User: A tryptophan sits on a strand of my target, near a helix rich in acidic residues. The target is a DUF2750 domain-containing protein from Providencia, and the binder is a nanobody.

Target: MFIPNPKEIDSILALSLQRKYQYFVGKVTDWEEVWTICDNGNLVTAWDSSQRLLFPVWPAKAYAERNLNGEWANFTPELLTLEHFMDEMLPDMDEANITIAIMADPDFRPNVIIEARHLLQDLIEECKQYE

Starting nanobody: QVQLQESGGGLVQPGGSLRLSCAASGFPISDSTMSWVRQAPGEGREWVSSILVRTNIPFYAKSVKGRFTIARDNVKNTLYLLMDSLKSDDTAVYYCAKGNPTDGSKVESWGQGTQVTVSS

Folding the sequences together gives this model.
Amino acid sequence: MFIPNPKEIDSILALSLQRKYQYFVGKVTDWEEVWTICDNGNLVTAWDSSQRLLFPVWPAKAYAERNLNGEWANFTPELLTLEHFMDEMLPDMDEANITIAIMADPDFRPNVIIEARHLLQDLIEECKQYE
Amino acid sequence: QVQLQESGGGLVQPGGSLRLSCAASGFPISDSTMSWVRQAPGEGREWVSSILVRTNIPFYAKSVKGRFTIARDNVKNTLYLLMDSLKSDDTAVYYCAKGNPTDGSKVESWGQGTQVTVSS
Repeated sequence: MFIPNPKEIDSILALSLQRKYQYFVGKVTDWEEVWTICDNGNLVTAWDSSQRLLFPVWPAKAYAERNLNGEWANFTPELLTLEHFMDEMLPDMDEANITIAIMADPDFRPNVIIEARHLLQDLIEECKQYE
Repeated sequence: QVQLQESGGGLVQPGGSLRLSCAASGFPISDSTMSWVRQAPGEGREWVSSILVRTNIPFYAKSVKGRFTIARDNVKNTLYLLMDSLKSDDTAVYYCAKGNPTDGSKVESWGQGTQVTVSS
């Protein structure tokens, strides 16, 4: 399990959106862990202000937990393997036009939003360095 | 041949609860994204909820999120919609659908619908 220390968390949360995205891709491919949130055992999607249906993800439990407020206050963190995320979840989400919100907060502002198929392509490319 | 048969509709007071069922035949419901769609009198069809084919992740229209729950039972080959905190605006015919109609996705098959009426 990836467990960033508090100094790393503060530093990463202050980065630009592009840098947060690169951090996410690097960490989930290195540790093979993707964190999301669930409501009583059901994975959660959310609507943003632009009427997009989003699936929130984080590279570590600590990042997800910091966002359990507002509408998400009663949700719990859920761990996904990278294999399951890439092989089943991203294809399902692409087919359903559900976009991925990287290191999101409940307000999705500012937020990294990416199409599921594009995230899958970037994860595949990043995984090549571990072959 | 694909067939979808809804049941469980009825008359309920505001704030009440109801469970809709959709019995599927001709295919395993585990092989498709499954959806609920509703139509109020004089209005077009409105997507309500879907459950994804591979992952079983449910997702909901904004108007019903937090109040409705979609689920499926692969043993009984049956899709459910659990509706809580019902409002008069939820009055409609509810259809079970094979496929995902959220933004132009194709629906392959429809059921006949079941009437839900929420009135004080």

How do they meet?

Reply: Every structure and binding outcome here is a computed prediction, with no experimental measurement behind it. Numbering runs sequentially along each chain, not by an antibody scheme.

That tryptophan, target W47, lies against the binder's own W47 and K62, both in the framework. In CDR2, binder L52, R54 and T55 gather around target D92 on the helix, while I57 meets target L43 and F59 meets target L53, A96 and I98.

User: What does T to I at position 102 do?

Reply: Predicted affinity is about the same, so the start remains the parent. In CDR3, T102 only grazes target A96, and isoleucine finds no lasting contact, so little changes at the interface.

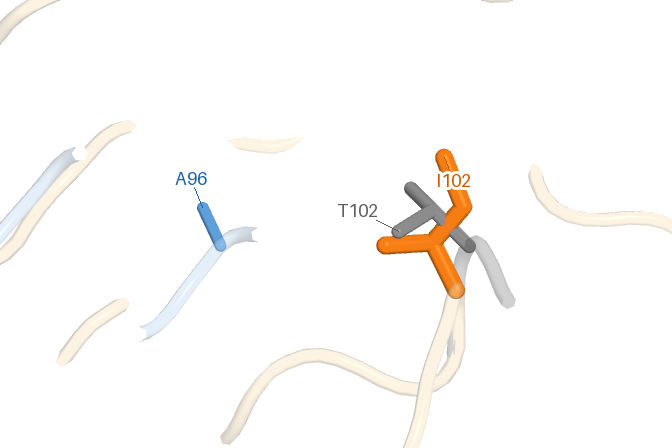
T to I at position 102 beside target A96, with the old side chain gray, the new one orange and target residues blue. These views use one predicted model apiece and draw its polar contacts as dashes; the text follows the consensus of the predictions, so the two can differ.

User: And P to Q at position 58 with D to Y at position 103?

Reply: The pair lowers predicted affinity. In the parent, P58 brushes target N42 and L43, and D103 brushes target N97. The variant cannot be placed reliably, and neither mutation can be singled out.

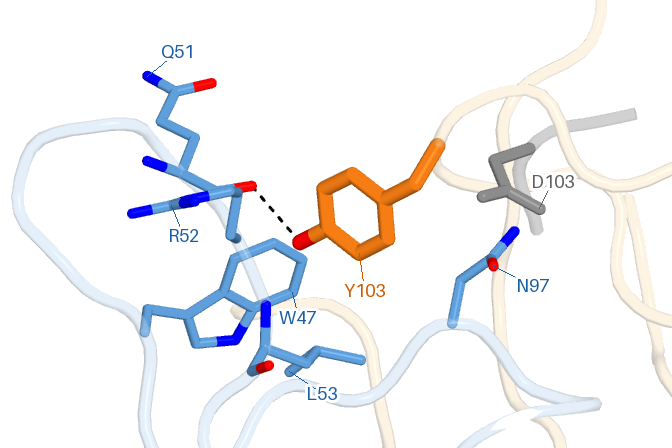
D to Y at position 103, with target W47, Q51, R52, L53 and N97.

User: How about L to R at position 52?

Reply: Predicted affinity is far lower. L52 rests against target D92, and with arginine the binding mode becomes uncertain. A positive charge might seem suited to that neighbor, but the position may need a compact, nonpolar side chain.

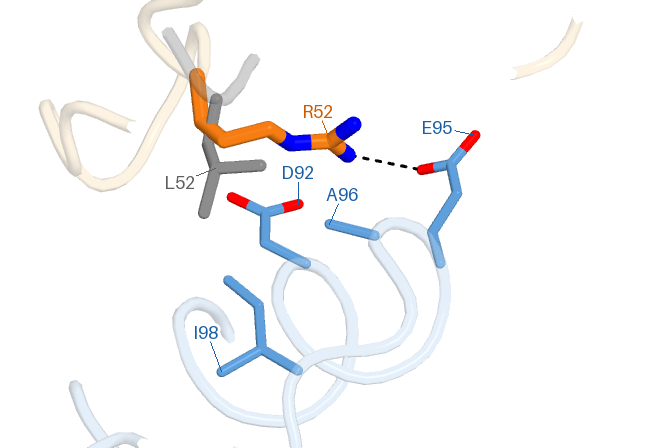
L to R at position 52, with target D92, E95, A96 and I98.

User: What about V to Y at position 53 plus R to K at position 54?

Reply: This round gives lower predicted affinity. V53 skims the helix, while R54 forms salt bridges with target D92 and E95. Lysine keeps the charge with fewer hydrogen-bonding options, and tyrosine adds bulk, but without a dependable structure either could be responsible.

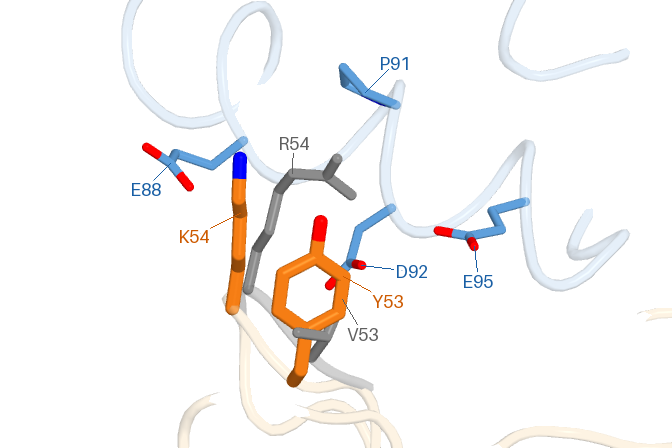
V to Y at position 53 and R to K at position 54, with target E88, P91, D92 and E95.

User: What follows from N to D at position 100?

Reply: Much lower predicted affinity. N100 lightly touches target A96, and the variant has no trustworthy placement. The added negative charge may be unwelcome near the acidic helix.

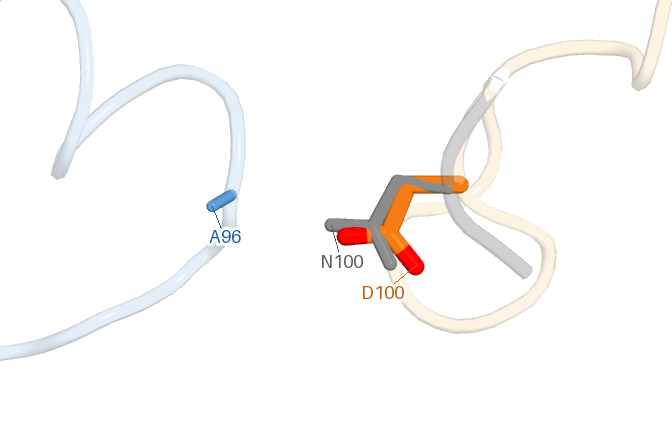
N to D at position 100, laid onto the parent's pose beside target A96.

User: And S to G at position 32?

Reply: Predicted affinity is lower. S32, in CDR1, has no stable hold on the target and the variant's placement is uncertain, so contacts do not explain this.

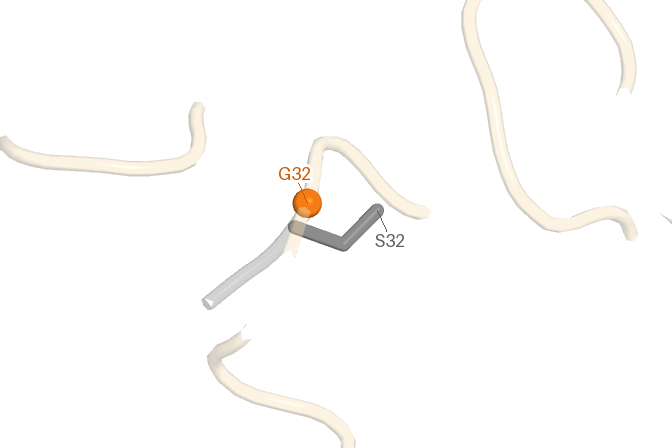
S to G at position 32, with no target residue near enough to draw.

User: What does T to Y at position 55 do?

Reply: Predicted affinity is far higher, and this variant becomes the parent. T55 lies against target E88, M89 and D92 and hydrogen-bonds to D92. Tyrosine keeps those neighbors and a bond to D92, reaches target H84, and hydrogen-bonds to the backbone of E88. Its ring and hydroxyl plausibly suit this partly oily, partly polar helix face.

Elsewhere, binder N56 and P58 gain backbone hydrogen bonds to target L43 and T45 respectively, and binder I57 meets target M93. Binder R54 loses its packing and backbone bond with D92 and its salt bridge with target E95.

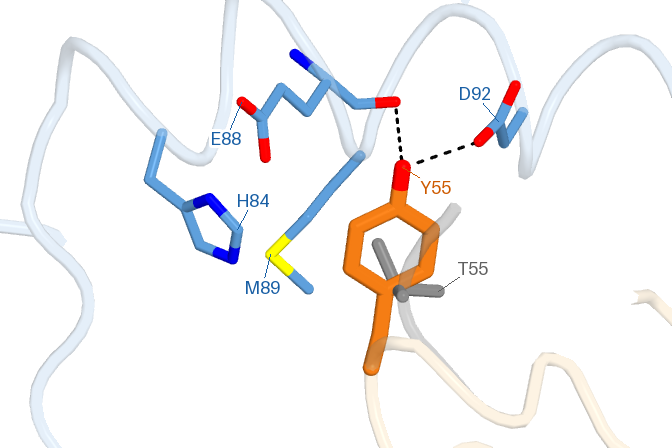
T to Y at position 55, with target H84, E88, M89 and D92.

User: On that parent, what about R to Y at position 54?

Reply: It lowers predicted affinity. R54 now forms a salt bridge with target E88, whereas tyrosine only grazes target H84 and E88. Losing the charge pair is the likely cost.

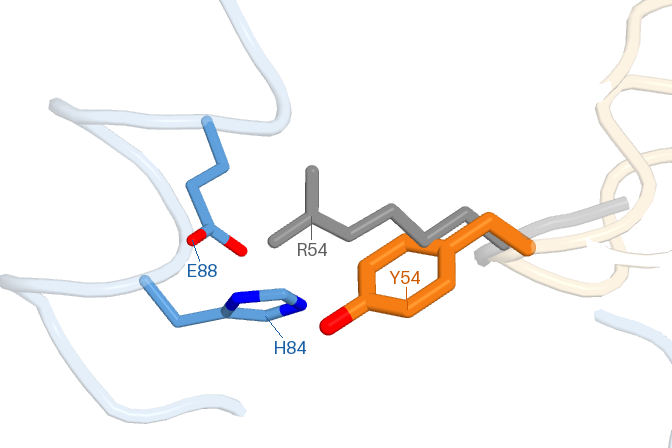
R to Y at position 54, with target H84 and E88.

User: And L to W at position 52?

Reply: Predicted affinity comes out far lower. Leucine sits lightly among target D92, M93, A96 and I98, and no convincing complex emerges with tryptophan. The ring may be too large for that space.

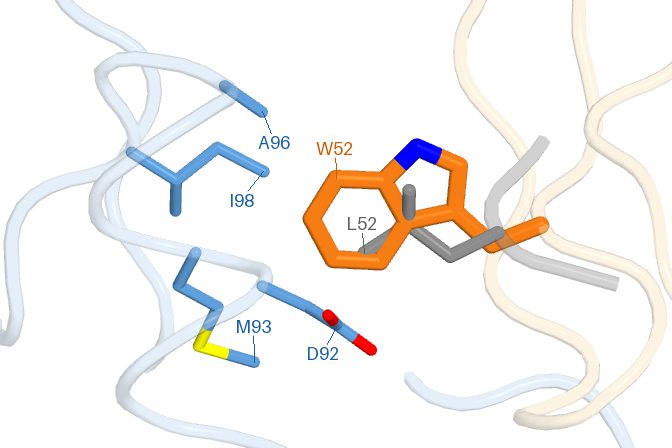
L to W at position 52, with target D92, M93, A96 and I98.

User: How does D to H at position 103 fare?

Reply: Its predicted affinity is much lower. Aspartate brushes target E95, and histidine brushes target N97 instead. Such faint contacts do not account for so large a loss.

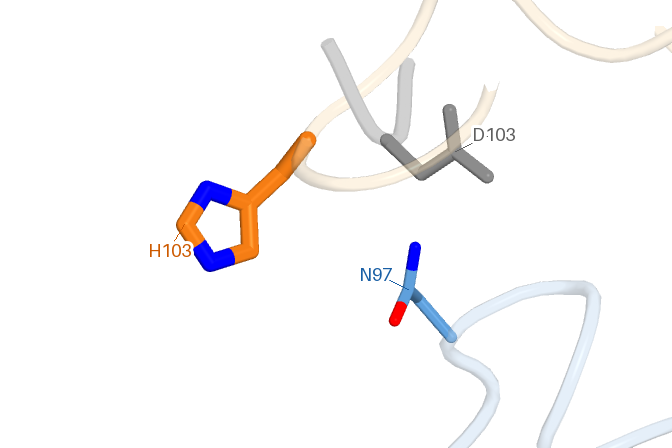
D to H at position 103 beside target N97, with the parent laid onto the new pose.

User: What about P to A at position 101 with T to R at position 102?

Reply: Predicted affinity is higher, and both mutations pass into the new parent. Position 101 has no consistent contact before or after. Where T102 grazed target A96, R102 lies against target L53 and hydrogen-bonds to the backbone of target N97, although binder F59 loses its packing against A96. Arginine's reach may explain the gain, but removing proline could also reshape the loop, and neither mutation is tested alone.

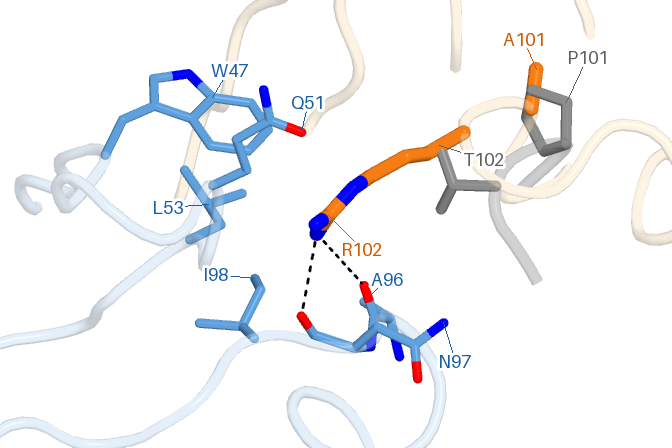
P to A at position 101 and T to R at position 102, with target residues including L53, A96 and N97.

User: And N to I at position 56 with N to D at position 100?

Reply: Together they give far lower predicted affinity. I56 keeps the backbone bond to target L43 and meets target N42, but D100 only skims target A96, where N100 sat snugly. Binder L52 and I57 lose their packing against target M93, and K65 loses its bond to target T45. D100 is suspect because it was costly alone earlier, though I56 may contribute.

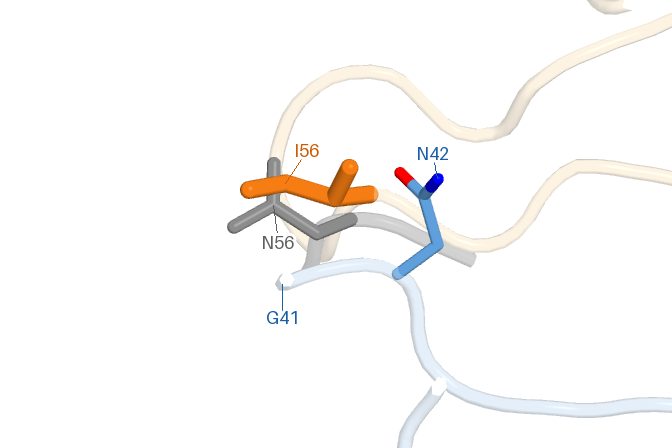
N to I at position 56, with target G41 and N42.

User: What does P to N at position 58 do?

Reply: Predicted affinity is much lower. Asparagine trades proline's packing against target N42 for a hydrogen bond and keeps the backbone bond to target T45. Binder N56 gains a bond to target G41, while L52 slips off target M93. Proline's rigidity may be worth more than the added hydrogen bonds.

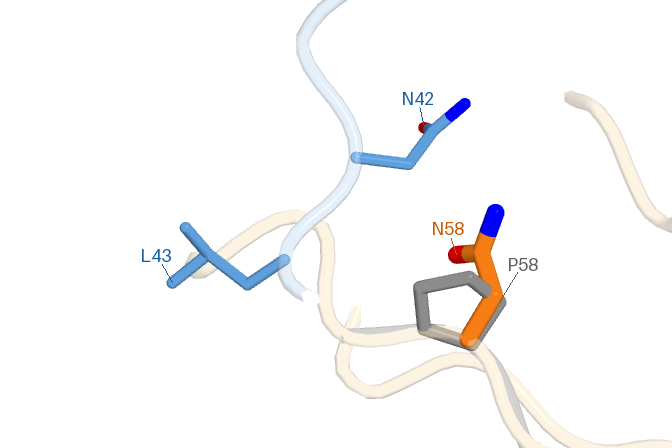
P to N at position 58, with target N42 and L43.

User: How about F to W at position 59?

Reply: That mutation lowers predicted affinity. Both rings meet target L53 and I98, but tryptophan exchanges target T45 for W47 and A96. Although binder L52 and N56 gain contacts, K62, K65 and R102 lose theirs with target W47, T45 and L53 respectively. The larger ring seems to displace its neighbors.

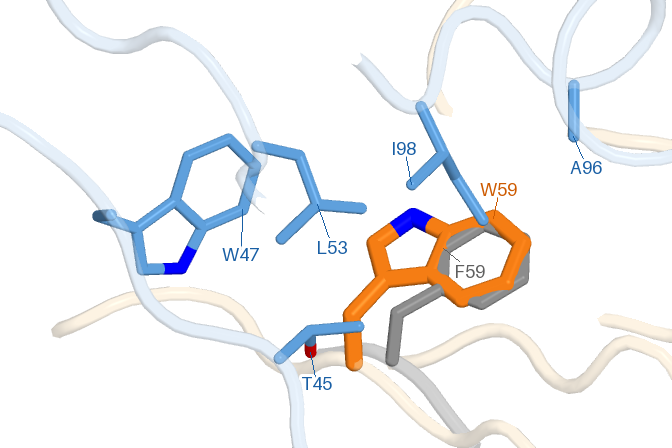
F to W at position 59, with target T45, W47, L53, A96 and I98.

User: And L to Y at position 52 with Y to R at position 55?

Reply: Predicted affinity is far lower in this round. It replaces both the leucine against target M93 and the tyrosine spanning the helix, and the resulting arrangement is unresolved. Either mutation could be to blame.

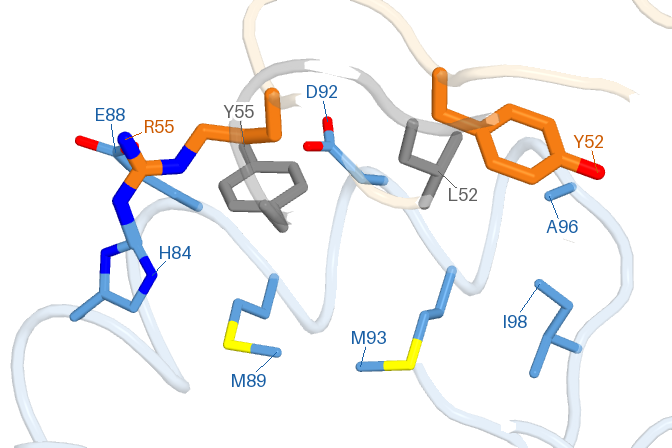
L to Y at position 52 and Y to R at position 55, with target residues including H84, D92 and M93.

User: What about Y to M at position 55 plus F to L at position 59?

Reply: The result is lower predicted affinity. Methionine still meets target M89 and D92, but lacks tyrosine's hydrogen bonds and its reach to target H84 and E88. Leucine keeps phenylalanine's partners. Binder L52 shifts from target M93 to A96, P58 loses its bond to target T45, and R54 gains a salt bridge with target D92. The contacts point toward position 55 without isolating it.

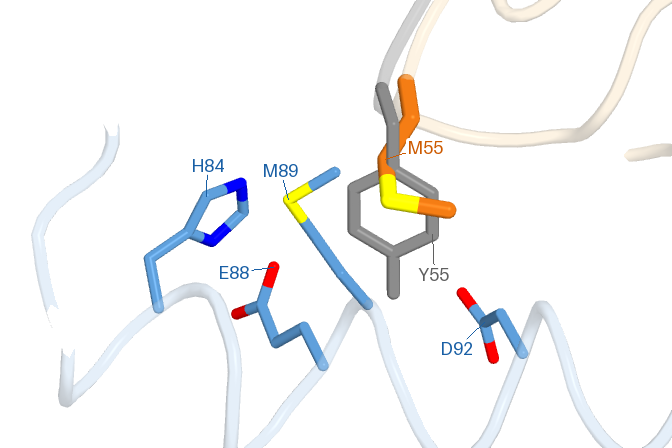
Y to M at position 55, with target H84, E88, M89 and D92.

User: And L to N at position 52 with P to T at position 58?

Reply: Predicted affinity is much lower. In the parent, L52 rests on target M93 and P58 on target N42, while the variant has no reliable orientation. Lost nonpolar contact and a looser loop are both plausible causes.

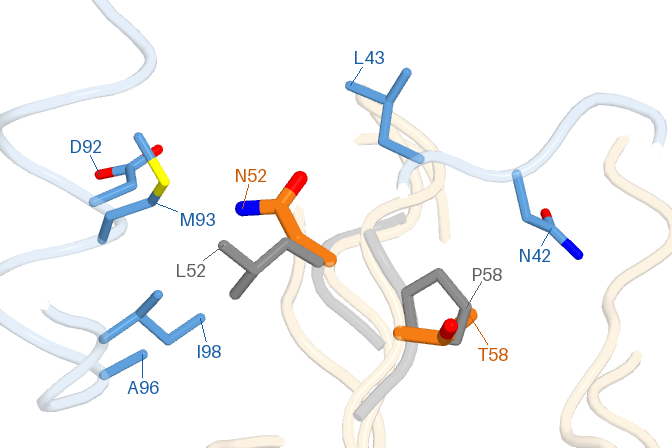
L to N at position 52 and P to T at position 58, laid onto the parent's pose near target residues including N42, L43 and M93.

User: Which design is best overall?

Reply: The one carrying T to Y at position 55, P to A at position 101 and T to R at position 102. Its predicted affinity is far higher than the start's, and its interface is modelled with confidence.

Its sequence: QVQLQESGGGLVQPGGSLRLSCAASGFPISDSTMSWVRQAPGEGREWVSSILVRYNIPFYAKSVKGRFTIARDNVKNTLYLLMDSLKSDDTAVYYCAKGNARDGSKVESWGQGTQVTVSS

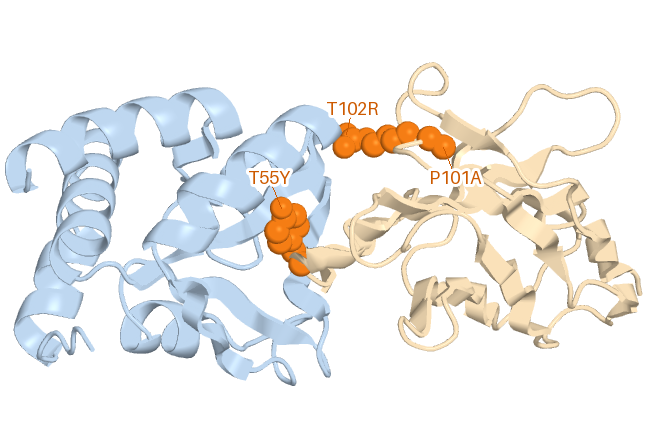
The whole complex, with the target pale blue, the binder pale orange and side chains that differ from the start as orange spheres.

User: What does this target want from a binder?

Reply: The predictions favor a CDR2 that spans helix and strand. At position 55 they favor tyrosine, whose ring and hydroxyl cover target H84, E88, M89 and D92. Nonpolar L52 and I57 meet target M93, the backbones of N56 and P58 bond to the strand, and F59 covers target L53 and I98. Framework W47, Y60 and K62 hold target W47. In CDR3, the preference is for neutral N100 beside target A96, and for long R102, paired with A101, reaching target L53 and N97.

They disfavor charge or extra bulk at binder position 52, tyrosine in place of R54, replacing P58, a larger ring at 59 and a negative charge at 100. They also favor keeping S32 and D103, for reasons the contacts do not reveal.